Client: The target is the Peptidase C39 domain-containing protein from Xanthomonadaceae, possibly one domain of a longer protein. Its sequence is: MHQYQEVSQEDLWGCAAACVASLMAIPYARAKRWLEKEKGLSVSEKPYGFEIDEIANALFRRGKKLIADWNPSSPVPDGTILCIYSRVRYRDFHYVLKVPGGYMDPWFDLKKGKMVGKVRASLPKGTKIYVALLPAS
The starting design is a 78-residue minibinder: MMERFVERLKERYEREFKEELEVELLEPDPDGDEIAVARVDGRKVYFAFHRGEILQPVAPSKEFLELALEVAREVLSE

Folding the sequences together gives this model.
């Protein structure tokens, strides 16, 4: 596993787990278990996503210090997890990881229904950032 | 450092909010940074002493963030 590899989400609400897996160079299943431990519930048992604090806390315990910025400036550094939304493309909030060359999106093509992780050079037009988890200096 | 921060935060929080704050020191993280966790309204709030600063990844409220920053400034200046 290499840092910033394209990682597909494997659960409907698994975009955060894919971002963590890519950031930490670990298998999706391990990232998922870290996040489920913070949430206290299995994602497989109930279909709901991970909250920004659950993501940050799971990483914090493993020495990866990301700090929430609710008004992030562009550009953001590589290793930033972004919570994004768009009325046009994303009906709900979605997580992507800032990587070299752009953004690793765990469900690159929502229309096709298959959850395939891929890097896009820029966020789709009309995308807004709700909060960024920025690497601490 | 984190022991002093935790003690001061608990004191200040309980005085201002009239509630007990559950907060504890944890084992250092893999880089050796001192860490602590509080529980506010059933959610975990982490702190780390990292490169001379006390970091809080996600605060539960603006009021809590401001209190924690004030306490951090006091403790770090002593």
């Amino acid at each position: 596993m290499h840092q910033y590899q394209e990682v597909s989400q494997e659960d409907l609400w698994g975009c955060a787990a894919a971002c963590v897996a890519s950031l930490m160079a670990i298998p999706y299943a391990r990232a998922k278990r870290w996040l489920e431990k913070e949430k206290g519930l299995s994602v497989s048992e109930k279909p709901y996503g991970f909250e920004i604090d659950e993501i940050a806390n799971a990483l914090f315990r493993r020495g990866k210090k990301l700090i929430a910025d609710w008004n992030p400036s562009s550009p953001v550094p590589d290793g930033t997890i972004l919570c994004i939304y768009s009325r046009v493309r994303y009906r709900d909030f979605h997580y992507v990881l800032k990587v070299p060359g752009g953004y690793m999106d765990p469900w690159f093509d929502l229309k096709k229904g298959k959850m395939v992780g891929k890097v896009r050079a820029s966020l789709p037009k009309g995308t807004k950032i709700y909060v960024a988890l920025l690497p601490a200096s | 450092m984190m022991e002093r921060f935790v003690e001061r935060l608990k004191e200040r929080y309980e005085r201002e909010f009239k509630e007990e704050l559950e907060v504890e020191l944890l084992e250092p993280d893999p880089d050796g940074d001192e860490i602590a966790v509080a529980r506010v309204d059933g959610r975990k709030v982490y702190f780390a002493f990292h490169r001379g600063e006390i970091l809080q990844p996600v605060a539960p409220s603006k009021e809590f963030l401001e209190l924690a920053l004030e306490v951090a400034r006091e403790v770090l200046s002593e």
How does it sit on the target, and how far can that picture be trusted?

Consultant: Both the structures and the outcomes here are computed; nobody has tested them at the bench, so whether any of these designs binds is unknown. In the model, the binder lays its strands and loops over a target surface with three characters. One is greasy, built around the target's Phe60 with Ile52, Ile67 and Ala68 nearby. One is acidic, around Glu38, Asp53 and Glu54. One is basic, with Arg61, Arg62 and Lys65.

The binder's Tyr46, Ala48 and Pro57 rest against Phe60, and Leu55 covers Lys65 and Ile67. Binder Arg43 pairs with Asp53 and Glu54, while Lys44 pairs with Glu38. Binder Asp29 and Asp33 both form salt bridges with Lys65, and the Arg51 side chain hydrogen-bonds to the backbone of the target's Ser137. This design is the first baseline.

Client: The first trial is Q56M, in the loop just after Leu55. What does the substitution do?

Consultant: It is computed to be favorable, a plain gain, so Met56 joins the baseline. The contacts don't explain why. Gln56 only grazes the target's Ile67, and Met56 does the same. Elsewhere, binder Asp29 even loses its contact with Gly63.

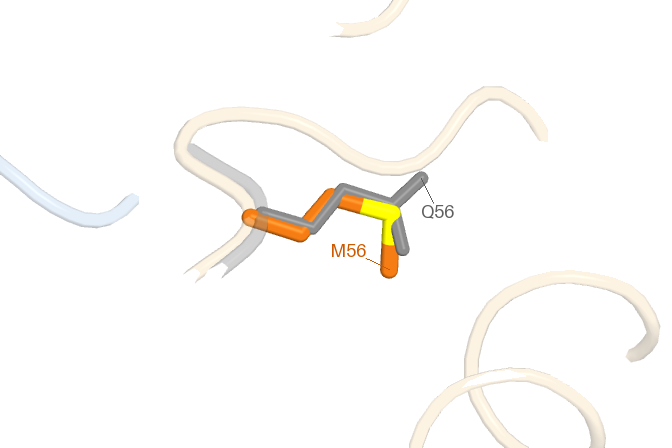
Close-up of Q56M, with the old side chain in gray and the new one in orange; no target residue is close enough to be drawn. These views use one predicted model apiece and draw its polar contacts as dashes; some don't hold up in repeat predictions, and the text doesn't count them.

Client: The second trial is R43I, on strand 3, facing the acidic patch. How does that fare?

Consultant: A large predicted loss, so Arg43 stays. Arginine forms a salt bridge with the target's Asp53; isoleucine merely brushes that residue. The likely reason is charge: a nonpolar side chain cannot pair with an acidic one.

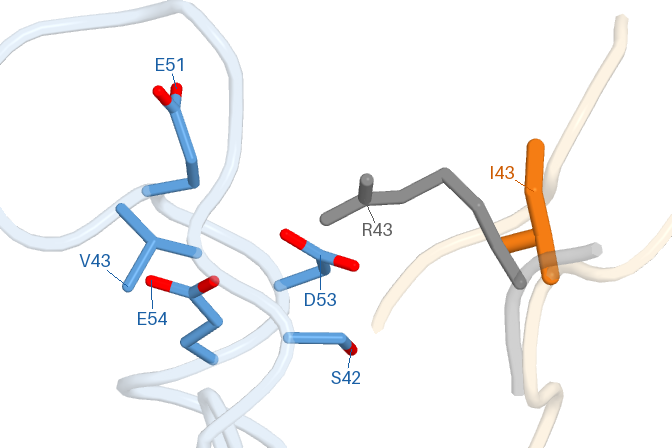
Close-up of R43I, with target residues Ser42, Val43, Glu51, Asp53 and Glu54.

Client: Next is H50R, near the end of strand 3, where His50 lies against the target's Lys65. Does arginine change anything?

Consultant: There is no real change in the prediction, and the baseline keeps His50. The arginine side chain gains a hydrogen bond to the backbone of the target's Ser137, but it also brings a positive charge close to Lys65. Pro30 loses its contact with Arg62, and Leu55 loses Lys65 and Ile67. Perhaps the new bond and these costs roughly cancel.

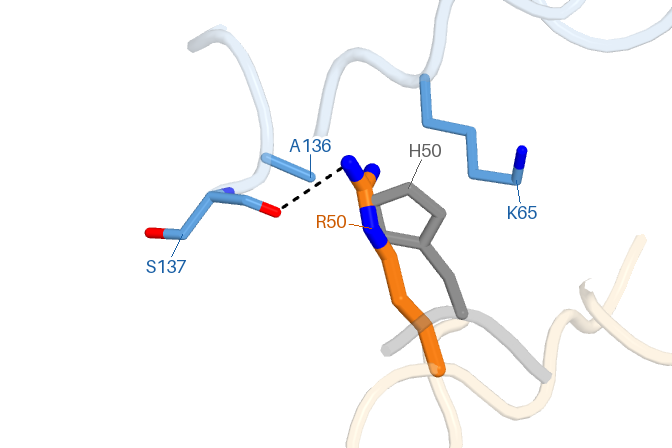
Close-up of H50R, with target residues Lys65, Ala136 and Ser137.

Client: Then V58F, in the loop after strand 4. Val58 touches the target's Ile52 and Asp53. What comes of a large aromatic ring there?

Consultant: A predicted loss, and Val58 remains. Phe58 rests on the same two residues, Ile52 and Asp53, so the contacts leave the result unexplained. A bigger side chain has brought no new partner here.

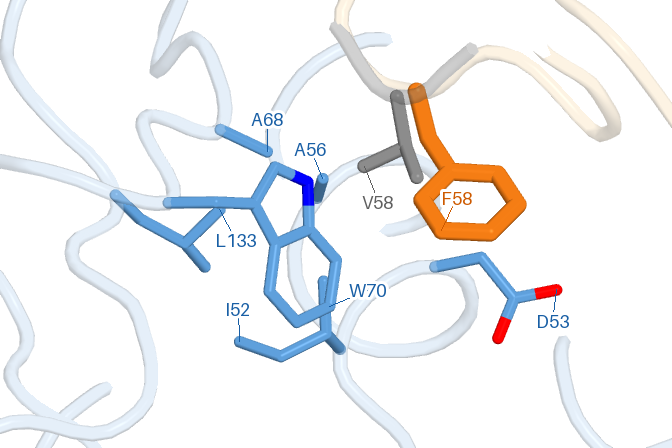
Close-up of V58F, with target residues Ile52, Asp53, Ala56, Ala68, Trp70 and Leu133.

Client: The neighboring position is tried next, with P57M. Pro57 sits against the target's Phe60, and its backbone hydrogen-bonds to the backbone of Ala68. Does methionine do as well?

Consultant: No, the substitution is computed to be unfavorable, and the baseline is unchanged. That is instructive, because Met57 looks good on its own: it keeps Phe60 and the backbone bond, and adds Lys65 and Ile67. Val58 also gains Ala68. But three neighbors lose ground: Pro30 its contact with Arg62, Tyr46 with Arg61, and Ala48 with Phe60. One possible reading is that the longer side chain crowds the residues around it.

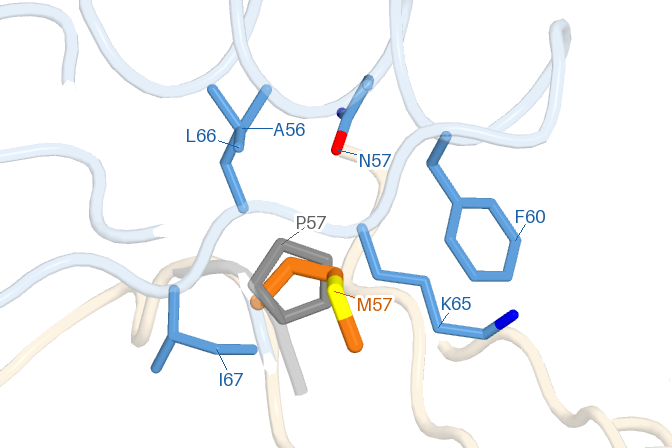
Close-up of P57M, with target residues Ala56, Asn57, Phe60, Lys65, Leu66 and Ile67.

Client: The next trial is D31L, in the loop between Pro30 and Asp33. Asp31 makes only slight contact with the target's Gly63 and Lys65. What happens with leucine?

Consultant: A predicted gain, and a plain one, so Leu31 is carried forward beside Met56. Leucine settles against Gly63, and Asp29 now touches Gly63 as well. Binder Lys44 is also no longer close to the like-charged Arg61. The likely reason is polarity: a nonpolar side chain can use this spot better than an aspartate that was hardly engaged.

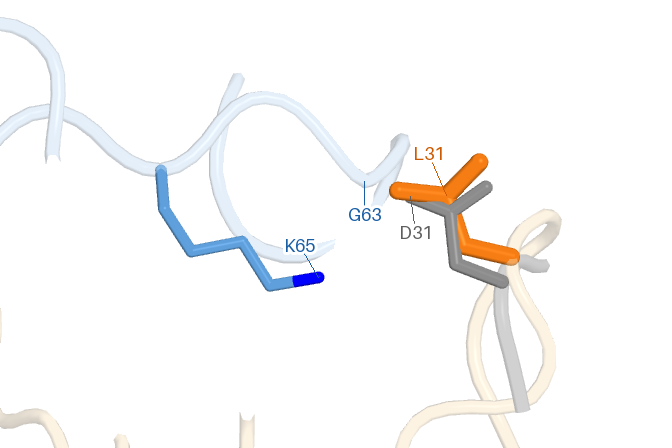
Close-up of D31L, with target residues Gly63 and Lys65.

Client: Now L55E, on strand 4. Leu55 lies over the target's Phe60 and Lys65. Could a negative charge next to that lysine help?

Consultant: It is computed to be strongly unfavorable, and Leu55 stays. Glu55 loses Phe60 and only grazes Lys65, Ile67 and Ala136. Ile35 picks up Phe60, while Asp29 lets go of Gly63. Presumably a charged side chain is a poor substitute for a greasy one beside Phe60, even with a lysine close by.

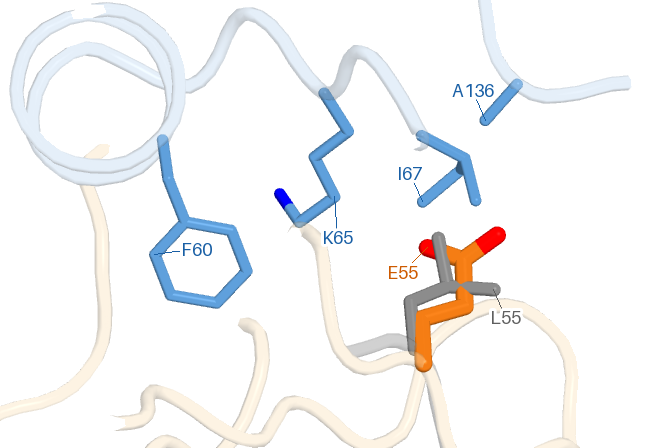
Close-up of L55E, with target residues Phe60, Lys65, Ile67 and Ala136.

Client: L69E is on helix 2. What does it do?

Consultant: Essentially nothing, in the prediction, so Leu69 is kept. Neither leucine nor glutamate has a lasting contact with the target, which fits the flat result.

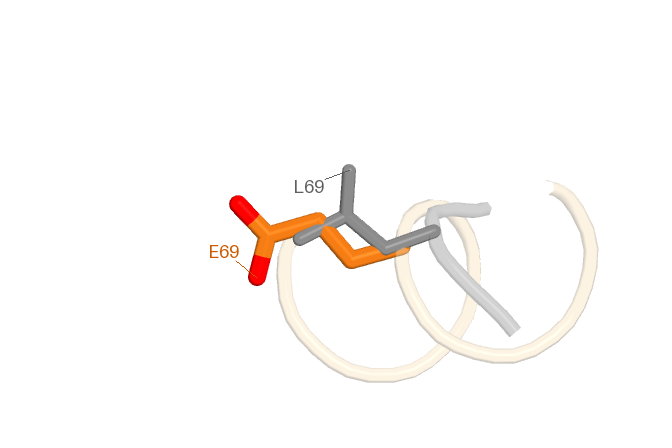
Close-up of L69E; no target residue is close enough to be drawn.

Client: Position 43 comes up again with R43Q. In the current baseline, Arg43 forms salt bridges with the target's Glu51, Asp53 and Glu54. Is a polar, uncharged side chain enough?

Consultant: It is a predicted loss, so arginine holds its place. Gln43 just touches Asp53, and all three salt bridges are gone. The backbone of Lys44 also loses its hydrogen bond to the target's Asn57. As with isoleucine, the missing positive charge is the likely cause.

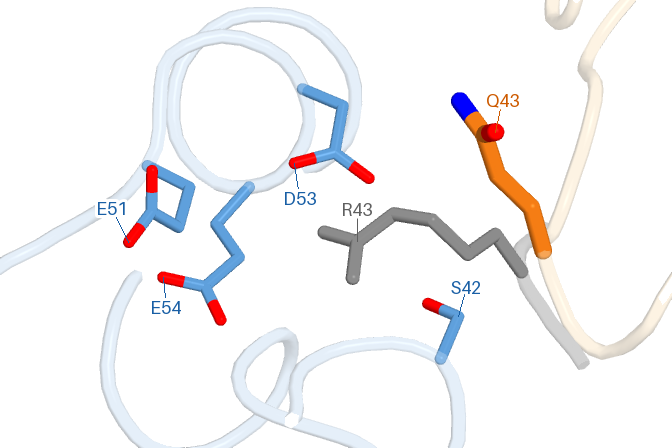
Close-up of R43Q, with target residues Ser42, Glu51, Asp53 and Glu54.

Client: And L55P, back on strand 4, where leucine covers Phe60 and Lys65?

Consultant: A large predicted loss, and the baseline stands. With Pro55 the model finds no placement on the target that it can trust, so there are no new contacts to read. Proline offers less nonpolar side chain than leucine, which may contribute, but the contacts cannot settle it.

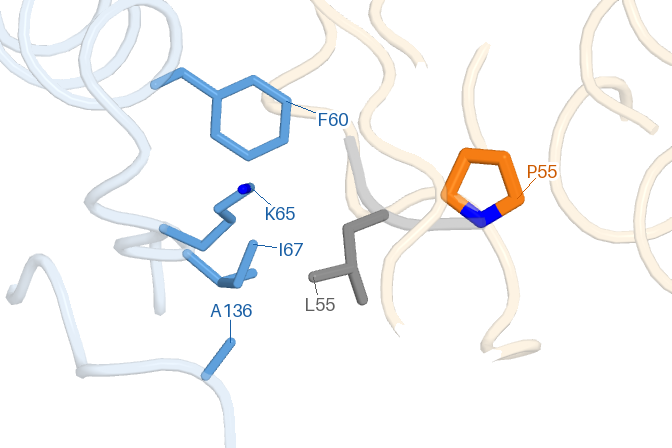
Close-up of L55P, the variant laid onto the earlier design's pose, with target residues Phe60, Lys65, Ile67 and Ala136.

Client: A48V is a small step, on strand 3. Ala48 rests on the target's Phe60. What do two extra methyl groups do?

Consultant: The substitution is computed to be strongly unfavorable, and Ala48 remains. Once more the model has no dependable placement to examine. Size is the plausible culprit: there may be no room for more bulk where this strand meets Phe60.

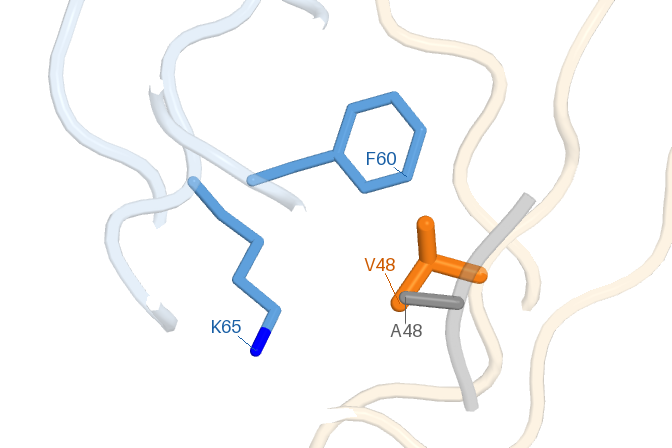
Close-up of A48V, with target residues Phe60 and Lys65.

Client: Position 43 has one more substitution to consider, R43N, against the same three acidic partners. How does asparagine compare?

Consultant: It, too, is a predicted loss, and Arg43 is retained. Asn43 keeps no steady contact with the target, and the Lys44 backbone again loses its bond to Asn57. Asparagine is both uncharged and shorter, so losing the salt bridges is a reasonable explanation.

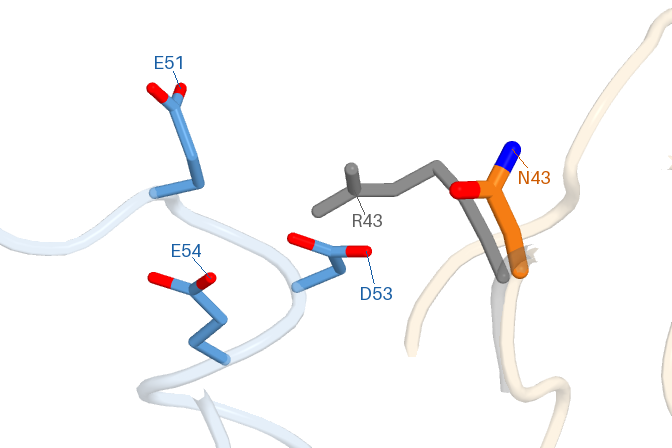
Close-up of R43N, with target residues Glu51, Asp53 and Glu54.

Client: P57E returns to the loop residue that touches Phe60 and bonds through its backbone to Ala68. What does glutamate do there?

Consultant: The model predicts a large loss, so Pro57 stays. No reliable placement emerges, and the fate of the old contacts is unknown. A charged side chain facing an aromatic, nonpolar surface is a likely part of the problem.

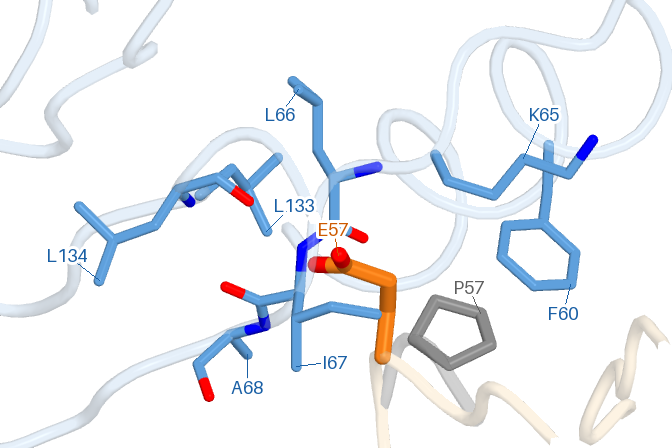
Close-up of P57E, the variant laid onto the earlier design's pose, with target residues Phe60, Lys65, Leu66, Ile67, Ala68, Leu133 and Leu134.

Client: The next trial is Y46H, in the middle of strand 3. Tyr46 lies across the target's Asn57, Phe60 and Arg61. Is histidine's smaller ring sufficient?

Consultant: Far from it: this is a large predicted loss, and Tyr46 is kept. His46 still touches Asn57 and Arg61 and even gains a hydrogen bond to Asn57, but its contact with Phe60 is gone. Leu26 gains Arg61, while Arg43 loses its salt bridge with Glu54. Probably the smaller, more polar ring gives up too much of the greasy contact for one hydrogen bond to repay.

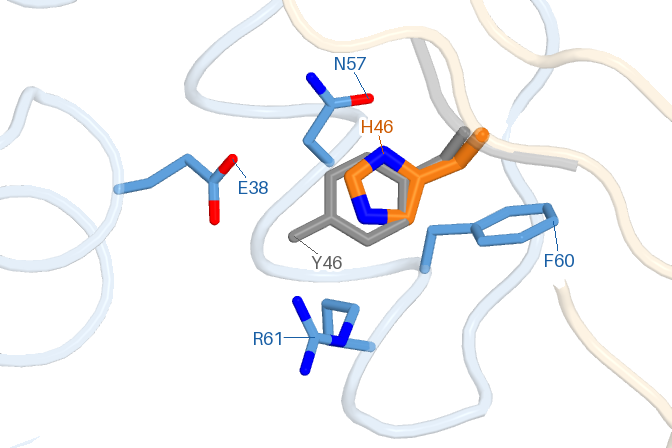
Close-up of Y46H, with target residues Glu38, Asn57, Phe60 and Arg61.

Client: V23I is on strand 1. Any effect?

Consultant: None to speak of in the prediction, so Val23 stays. Neither side chain makes steady contact with the target, and the substitution only swaps one nonpolar residue for a slightly larger one.

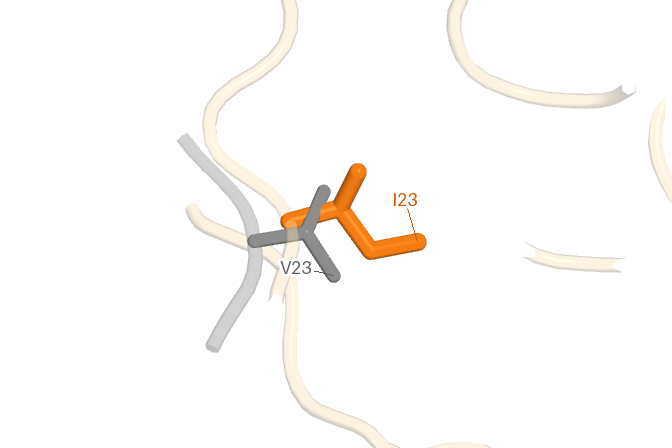
Close-up of V23I; no target residue is close enough to be drawn.

Client: Position 58 is revisited with V58S. In this baseline Val58 sits against the target's Asp53. Does a small polar residue suit it better than phenylalanine did?

Consultant: It is also computed to be unfavorable, and valine remains. Ser58 still touches Asp53, but Arg43 loses its salt bridge with Glu54, and Lys44 ends up near the like-charged Arg61. Since a larger and a smaller side chain both fare worse, valine's size may simply suit this spot.

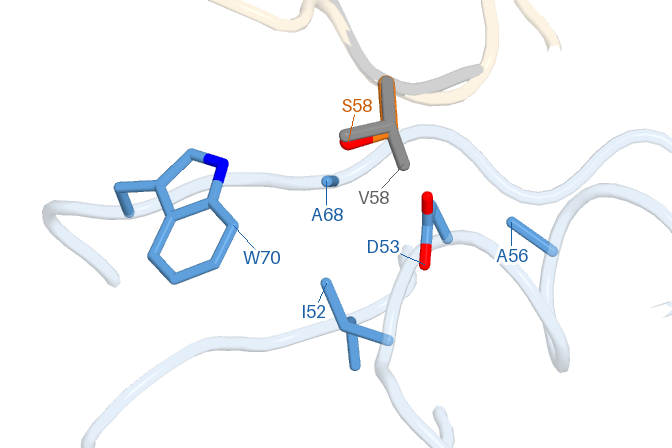
Close-up of V58S, with target residues Ile52, Asp53, Ala56, Ala68 and Trp70.

Client: Then I35M, on strand 2. Ile35 has no steady contact with the target in the current baseline. What changes with methionine?

Consultant: A plain predicted gain, and Met35 joins Met56 and Leu31 in the baseline. Met35 now lies against the target's Phe60, and Pro57 gains Ala56, although Asp29 loses Gly63. The longer, flexible, nonpolar side chain probably reaches Phe60 where isoleucine does not.

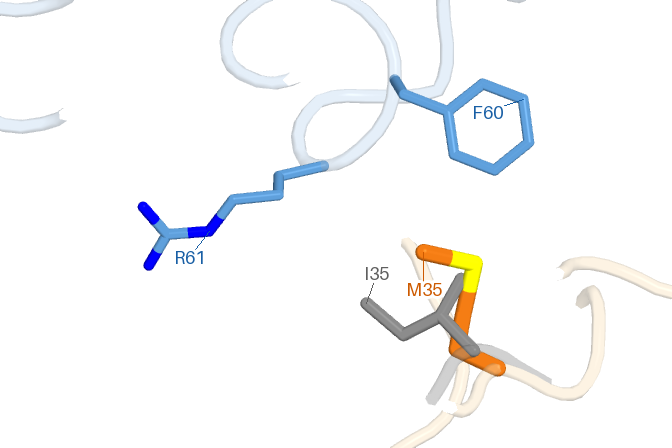
Close-up of I35M, with target residues Phe60 and Arg61.

Client: And S77A, near the end of helix 2?

Consultant: The prediction is level, and Ser77 stays. Neither serine nor alanine has a steady contact with the target, so there is little for the substitution to alter.

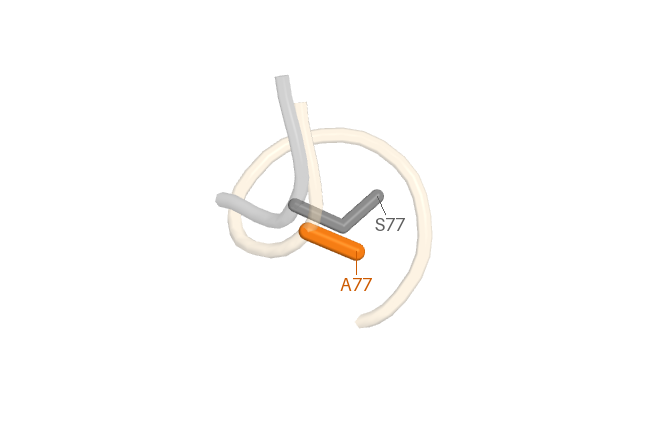
Close-up of S77A; no target residue is close enough to be drawn.

Client: Where does that leave the best design?

Consultant: It is the baseline carrying Q56M, D31L and I35M, and it is a large predicted gain over the starting design. Its sequence is: MMERFVERLKERYEREFKEELEVELLEPDPLGDEMAVARVDGRKVYFAFHRGEILMPVAPSKEFLELALEVAREVLSE

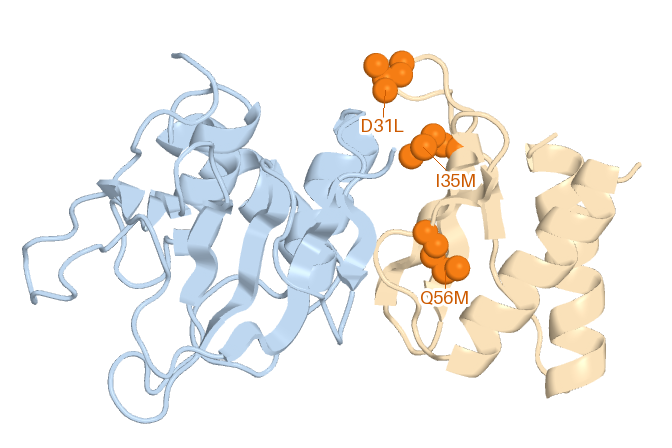
The whole final complex, with the target in pale blue, the binder in pale orange, and the side chains that differ from the start as orange spheres.

Client: What, then, does this target want from a binder?

Consultant: The predictions favor a nonpolar cluster around the target's Phe60, with each member sized to its place. Position 46 wants tyrosine rather than histidine. Position 48 wants something as small as alanine, since valine is already too much. Position 55 wants leucine, and neither glutamate nor proline replaces it. Position 57 does best with proline; methionine costs something and glutamate far more. Position 35 rewards a methionine that reaches Phe60, and position 58 prefers valine to either phenylalanine or serine.

Facing the acidic patch, position 43 needs a positive charge. Isoleucine, glutamine and asparagine all lose the pairing with Asp53, and all are predicted to be worse.

On the basic side, Asp29 and Asp33 pair with Lys65 in the final model, and the Arg51 side chain bonds to the backbone of Ser137. None of these three was varied, so their importance is inferred from contacts alone. A negative charge is not welcome everywhere near Lys65: leucine beats aspartate at position 31, and glutamate fails at position 55.

The things to avoid are charge against Phe60, extra bulk where the strand lies close, and judging a substitution by its own contacts alone. Met57 gains contacts and still loses; Met56 gains none and is still favored, for reasons the contacts don't show. Positions 23, 69 and 77, away from the target, make little predicted difference in the single substitution tried at each.